# Side-chain swaps in a minibinder for holo-[acyl-carrier-protein] synthase

The target was holo-[acyl-carrier-protein] synthase from Actinomycetota.

Target sequence: MTVIRTGTDLADVEDVIRGITSHGERYLARVFTVQERVDTGDDPERLAARFAAKEAVVKLLRPTRTDPVPLADVAVVLDEHGAPSVALAGAAAALAEAIGCGPIAISLSHERGLAVATAVALSER

Starting binder: NKLKDYERLRKEAKELMAEYREDVKKAKGKSESERRAARDDLRQATDDYIFADKQVKKLRAAIAAQ

Predicted structure:
Amino acid sequence: MTVIRTGTDLADVEDVIRGITSHGERYLARVFTVQERVDTGDDPERLAARFAAKEAVVKLLRPTRTDPVPLADVAVVLDEHGAPSVALAGAAAALAEAIGCGPIAISLSHERGLAVATAVALSER
Amino acid sequence: NKLKDYERLRKEAKELMAEYREDVKKAKGKSESERRAARDDLRQATDDYIFADKQVKKLRAAIAAQ
Repeated sequence: MTVIRTGTDLADVEDVIRGITSHGERYLARVFTVQERVDTGDDPERLAARFAAKEAVVKLLRPTRTDPVPLADVAVVLDEHGAPSVALAGAAAALAEAIGCGPIAISLSHERGLAVATAVALSER
Repeated sequence: NKLKDYERLRKEAKELMAEYREDVKKAKGKSESERRAARDDLRQATDDYIFADKQVKKLRAAIAAQ
């Protein structure tokens, strides 16, 4: 039986800025992939949109408290047309496989200091 | 400048790998959750290094072919 899974997240651009000012490159390296950092140029608005997308995907996957999914395991990648899509690694990929999750679609937007993302997928469970 | 970005991120990943190797050592004797977190940090930094290094080599080769 196929079910629909969704996730939505809002991210405050100021939270990304505070992460950068407080922890510098450590914050960026823990949360974002190398590709995401190059794709965004570490721009806080574009990073916040990717953060929201990562969180939306994690919510869609519903990890347990004892088996958390690091945000860097969820990567926002750009296809040949520059459209965002999702690549999973590590714990995120394992969880997606365990629930029979198909391709995850995402959509991102940011405006006036907020970023929003939604994620949708069809899943066996 | 993409090459400069990847060179910087490669260096950063290498430095983090050294720190996370120490974290893995410090996690010995701790909970399974703590040991897993330390290993995941090291895995992530290692993957970052490999990816950035691949991009550096690819871009340098492309520049040399001009």

Every structure and outcome here was computed, and none was measured in a lab.

## Glutamate 12 to arginine, aspartate 48 to arginine

This mutant was predicted to bind far less readily than the starting design. The binder's Glu12 had formed a salt bridge with target Arg37, and its Asp48 had rested against target Val34. The mutant could not be placed reliably, though adding positive charge near the target's arginines may have hurt.

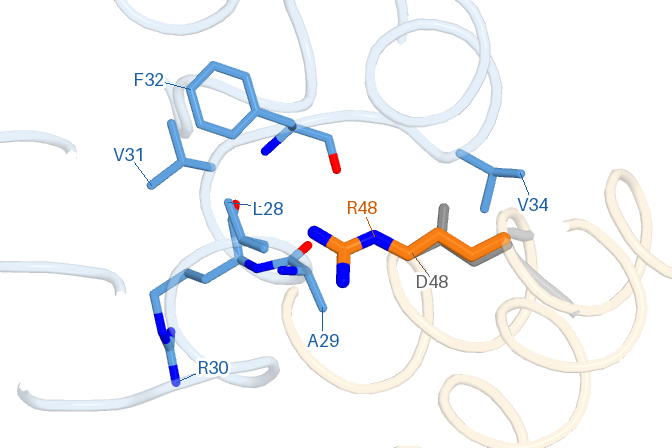
Aspartate 48 to arginine, overlaid on the earlier pose near target Arg30 and Val34, with the old side chain gray, the new one orange and target residues blue. Throughout, dashed lines are the polar contacts of just the one model drawn; the text counts only contacts that most of the models share.

## Glutamate 19 to glutamine

This swap was expected to strengthen binding. On the binder's first helix, a salt bridge to target Arg26 became a hydrogen bond, so a neutral polar group seemed sufficient there. Gln19 was carried forward.

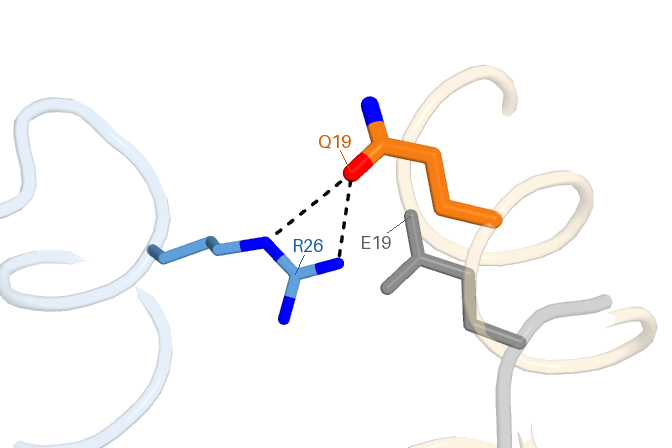
Glutamate 19 to glutamine, beside target Arg26.

## Phenylalanine 51 to tyrosine

The tyrosine mutant fell far short of the best design so far in predicted binding. Its ring, on the second helix, still lay against target Val34 and Gln35, and gained a hydrogen bond to Gln35. Binder Tyr6 lost its own bond to that residue, perhaps through competition.

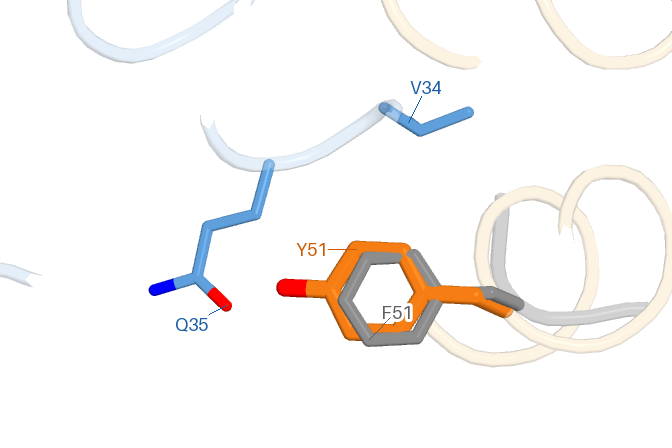
Phenylalanine 51 to tyrosine, beside target Val34 and Gln35.

## Glutamine 44 to isoleucine

Predicted affinity dropped sharply. Gln44, on the binder's second helix, had hydrogen-bonded to the target backbone at Ala29 and Arg30. Isoleucine's side chain cannot do that, but without a trustworthy model the cause remained uncertain.

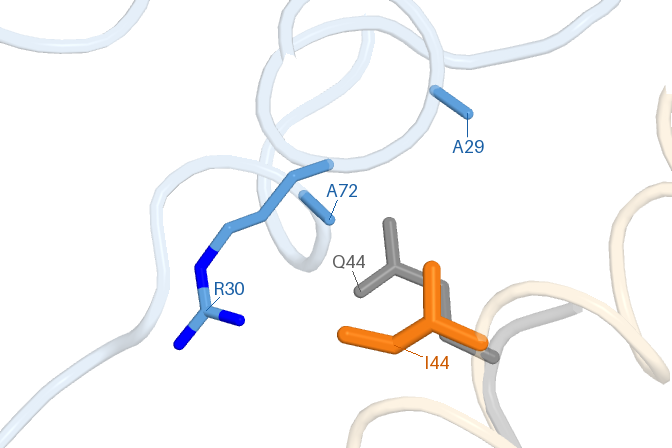
Glutamine 44 to isoleucine, overlaid on the earlier pose near target Ala29, Arg30 and Ala72.

## Glutamate 12 to aspartate

This swap left modelled binding about as it was. The shorter acid stayed against the like-charged target Glu25 but lost the salt bridge to Arg37, suggesting that the bridge was dispensable. Glu12 stayed.

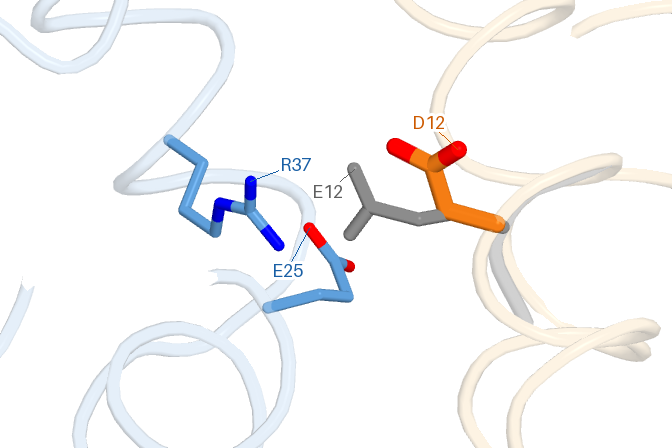
Glutamate 12 to aspartate, with target Glu25 and Arg37.

## Glutamate 12 to methionine, glutamine 19 to lysine, glutamine 44 to aspartate

The triple mutant was predicted to bind much less readily, and its position on the target was uncertain. Methionine removed the charge facing target Arg37, lysine put a positive charge where Arg26 had been, and aspartate could not ordinarily donate Gln44's backbone hydrogen bonds. Any of these might have contributed.

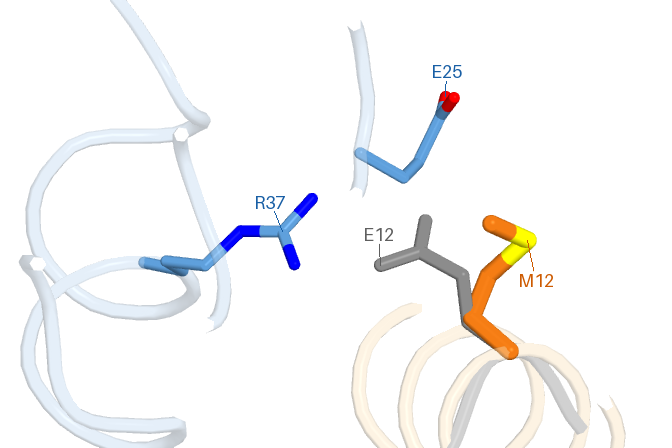
Glutamate 12 to methionine, overlaid on the earlier pose near target Glu25 and Arg37.

## Leucine 9 to isoleucine, glutamine 19 to glutamate

This pair was expected to make binding stronger, and both swaps were kept. Binder Ile9 touched target Val34 and Arg37, as leucine had, while Glu19 regained its Arg26 salt bridge but sat near the like-charged Glu25. The mutant now differed from the start only at position 9, which pointed to isoleucine as helpful, perhaps through a better-fitting shape.

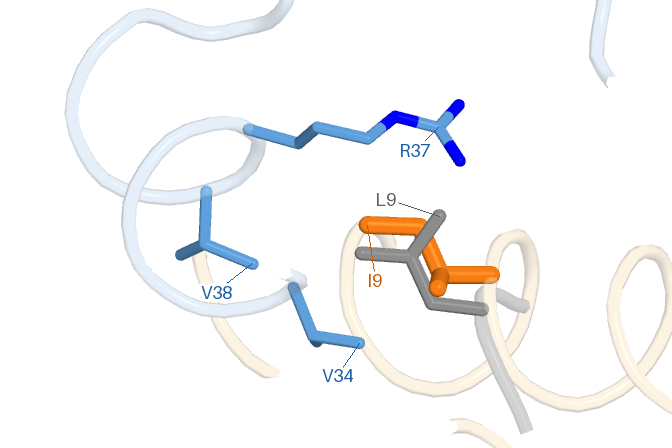
Leucine 9 to isoleucine, among target Val34, Arg37 and Val38.

## Tyrosine 6 to asparagine, arginine 8 to asparagine

This mutant did far worse in predicted binding than the best design so far. Binder Tyr6 had covered target Val34 and Val38 and hydrogen-bonded to Gln35, while Arg8 had paired with target Asp42. No reliable placement emerged, plausibly because asparagine supplied neither the ring nor the charge.

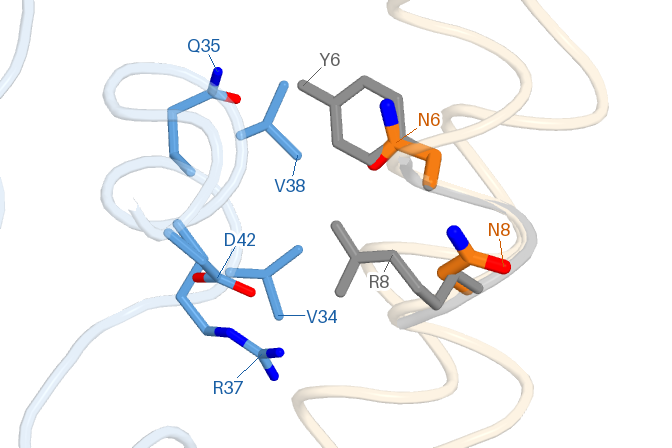
Tyrosine 6 and arginine 8 to asparagine, overlaid on the earlier pose near target Val34, Gln35, Val38 and Asp42.

## Lysine 28 to glutamate

Predicted affinity stayed about the same, and the swap was not kept. This binder loop position made no lasting target contact with either charge. Elsewhere, binder Lys2 slipped off target Val38 at little apparent cost.

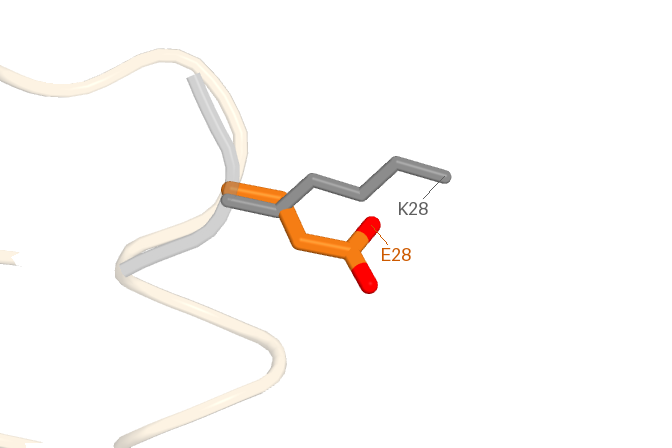
Lysine 28 to glutamate, with no target residue close enough to draw.

## Aspartate 5 to isoleucine

This swap weakened modelled binding. Both side chains, early in the first helix, touched target Val38, so the greasier one gained no new partner. Binder Phe51 also lost contact with target Gln35, which may explain some of the decline.

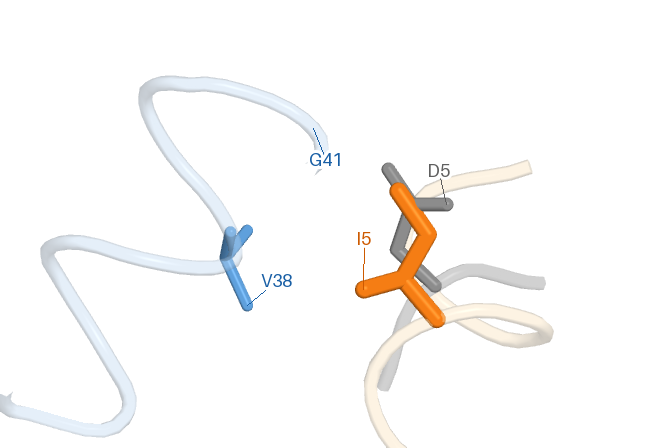
Aspartate 5 to isoleucine, near target Val38 and Gly41.

## Glutamate 15 to valine

The mutant was predicted to bind about as readily as before, so Glu15 stayed. Valine made no persistent target contact, and binder positions 12, 15 and 19 no longer held negative charge close to target Glu25. Relieving that repulsion was apparently not enough to help.

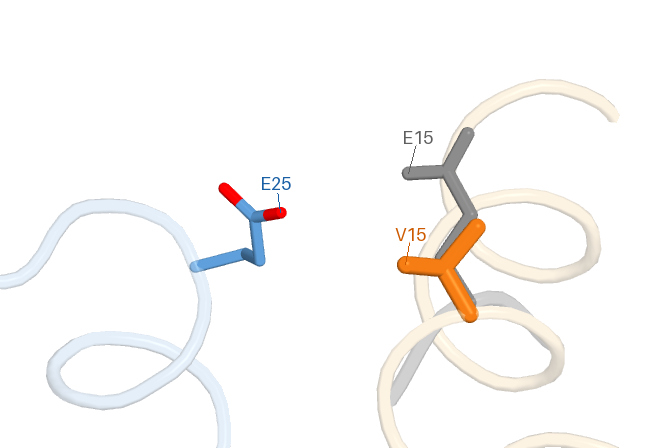
Glutamate 15 to valine, near target Glu25.

## Isoleucine 9 to phenylalanine

Binding was expected to be much weaker. The ring reached target Val38 as well as Val34 and Arg37, but the binder's Asp5, Tyr6 and Arg8 lost their links to Val38, Gln35 and Asp42, respectively. The second helix gained salt bridges to target Asp67 and Asp73, so the extra bulk may have tilted the binder.

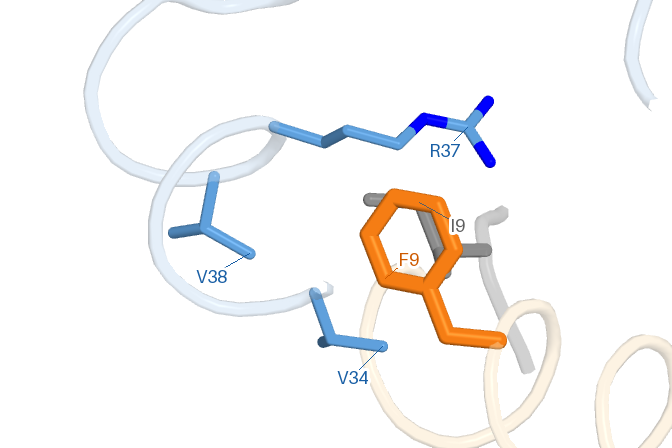
Isoleucine 9 to phenylalanine, among target Val34, Arg37 and Val38.

## Glutamate 15 to tyrosine, glutamate 19 to lysine, phenylalanine 51 to tyrosine

This mutant trailed the best design so far by a wide predicted margin. Binder Tyr15 only grazed target Glu25, and Tyr51 again hydrogen-bonded to Gln35. Lys19 turned the attraction to target Arg26 into repulsion, a plausible cost that could not be separated from the other swaps.

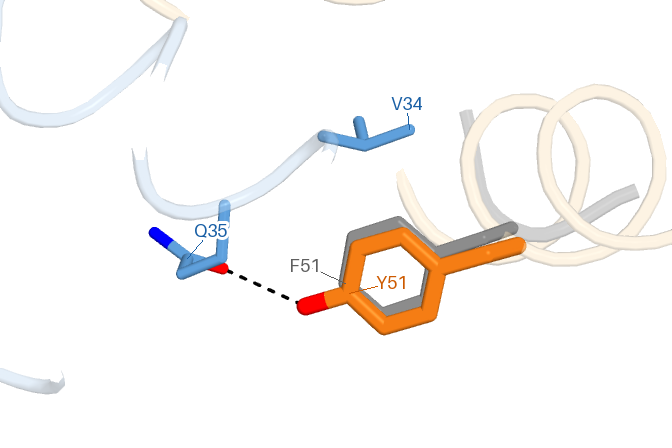
Phenylalanine 51 to tyrosine in the triple mutant, beside target Val34 and Gln35.

## Aspartate 48 to glutamine

Predicted affinity hardly moved. Binder Gln48 kept the contact with target Val34 and reached Ala29, hydrogen-bonding to its backbone. The added contact brought no clear benefit, and Asp48 stayed.

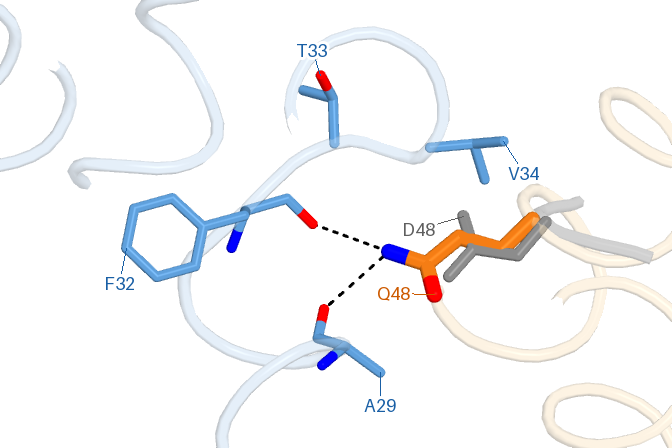
Aspartate 48 to glutamine, near target Ala29 and Val34.

## Glutamate 12 to aspartate, leucine 16 to alanine, glutamate 19 to leucine

These swaps greatly weakened modelled binding. Binder Asp12 again missed target Arg37, Ala16 lost leucine's contact with Glu25 and Arg26, and Leu19 gave up the Arg26 salt bridge. Since Asp12 alone had been tolerated earlier, releasing Arg26 and its surroundings seemed the likelier cause.

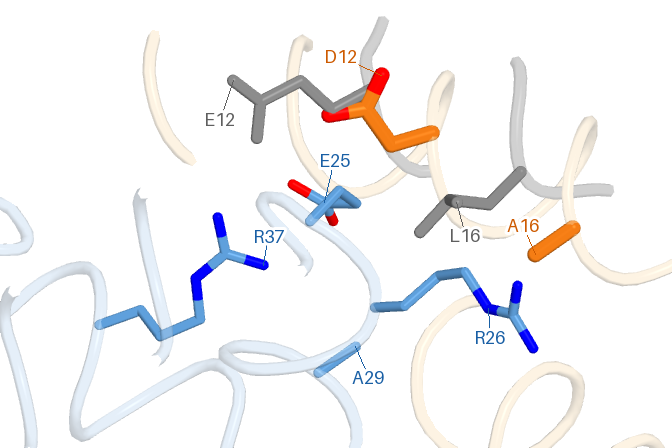
Glutamate 12 to aspartate and leucine 16 to alanine, near target Glu25, Arg26 and Arg37.

## Glutamate 12 to asparagine, glutamine 44 to isoleucine, phenylalanine 51 to tyrosine

The mutant was predicted to bind more readily, and all three swaps were carried forward. Binder Asn12 gave up the Arg37 salt bridge but hydrogen-bonded to target Glu25, which glutamate had repelled. Ile44 traded a backbone hydrogen bond for contact with target Ala72, and Tyr51 bonded to Gln35 without displacing Tyr6.

The binder's Arg8 and Arg43 also gained salt bridges to target Glu25 and Asp73, and its Arg36 bonded to the Thr66 backbone. Ile44 and Tyr51 had each fared badly alone in an earlier design, so their effects seemed to depend on context. No single swap could take the credit.

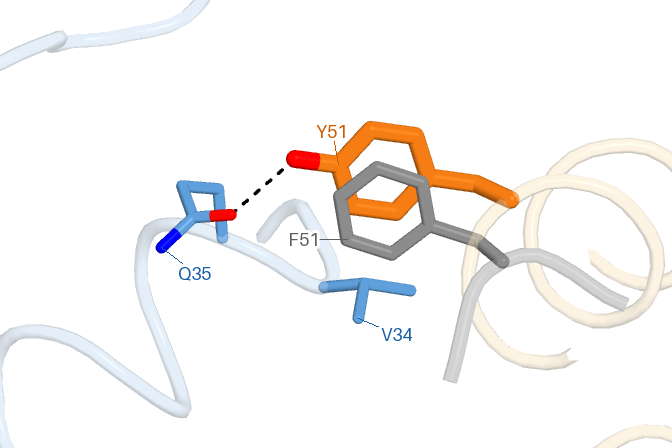
Phenylalanine 51 to tyrosine in this combination, beside target Val34 and Gln35.

## Isoleucine 9 to tyrosine

This swap was expected to weaken binding severely. Like phenylalanine, tyrosine reached target Val38 while its neighbours let go: binder Lys2 left Val38, and Arg8 lost its bridges to Glu25 and Asp42. Again, a ring seemed too bulky here.

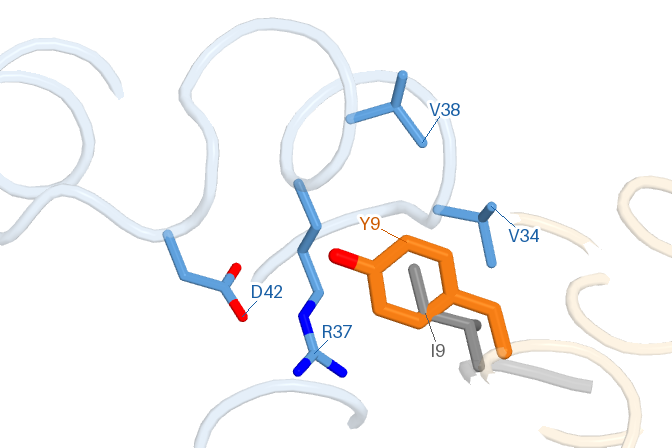
Isoleucine 9 to tyrosine, near target Val34, Arg37, Val38 and Asp42.

## Glutamate 19 to arginine, aspartate 41 to threonine

In predicted binding, this mutant lagged far behind the best design so far. Binder Arg19 pressed against the like-charged target Arg26, and Thr41 lost aspartate's salt bridge to Arg30. Contacts with target Gln35 and Asp42 also fell away. Removing the acids that faced these arginines probably hurt, though neither swap was tested alone.

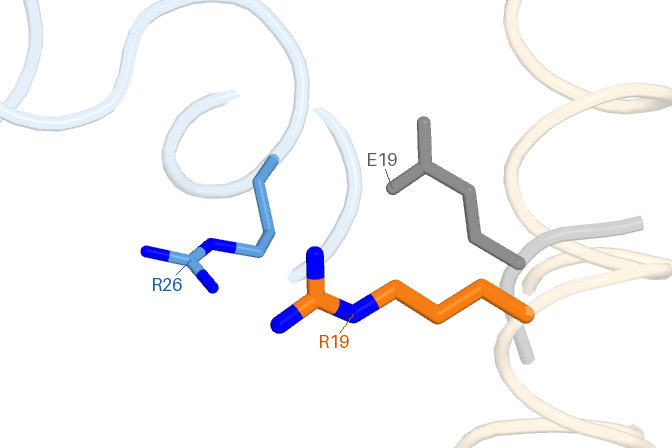
Glutamate 19 to arginine, beside target Arg26.

## What this target wants from a binder

The best design overall carried leucine 9 to isoleucine, glutamate 12 to asparagine, glutamine 44 to isoleucine and phenylalanine 51 to tyrosine. It was predicted to bind far better than the start, with a confidently modelled interface.

Final binder: NKLKDYERIRKNAKELMAEYREDVKKAKGKSESERRAARDDLRIATDDYIYADKQVKKLRAAIAAQ

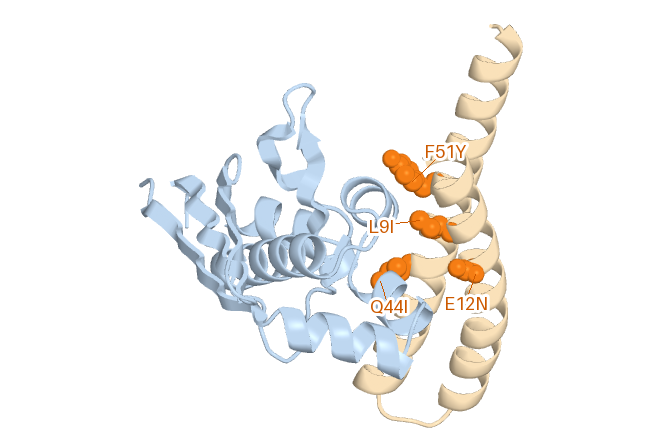
The final complex, with the target pale blue, the binder pale orange and the changed side chains as orange spheres.

The predictions favored covering target Val34, Gln35 and Val38 with rings at binder positions 6 and 51 and a compact, branched isoleucine at 9. Around target Arg26, they favored leucine at 16 and glutamate or glutamine at 19. The best model also paired binder Asp23 with Arg26, Asp41 with Arg30, Arg8 with Glu25 and Asp42, and Arg43 with Asp73, though those residues were never changed individually.

Asn12, Ile44 and Tyr51 were favored as a set, while positions 15, 28 and 48 each tolerated a swap. The predictions argued against a ring at 9, isoleucine at 5, and introducing Ile44 or Tyr51 alone. Positive charge at 19 also looked worth avoiding, though it only ever appeared alongside other swaps.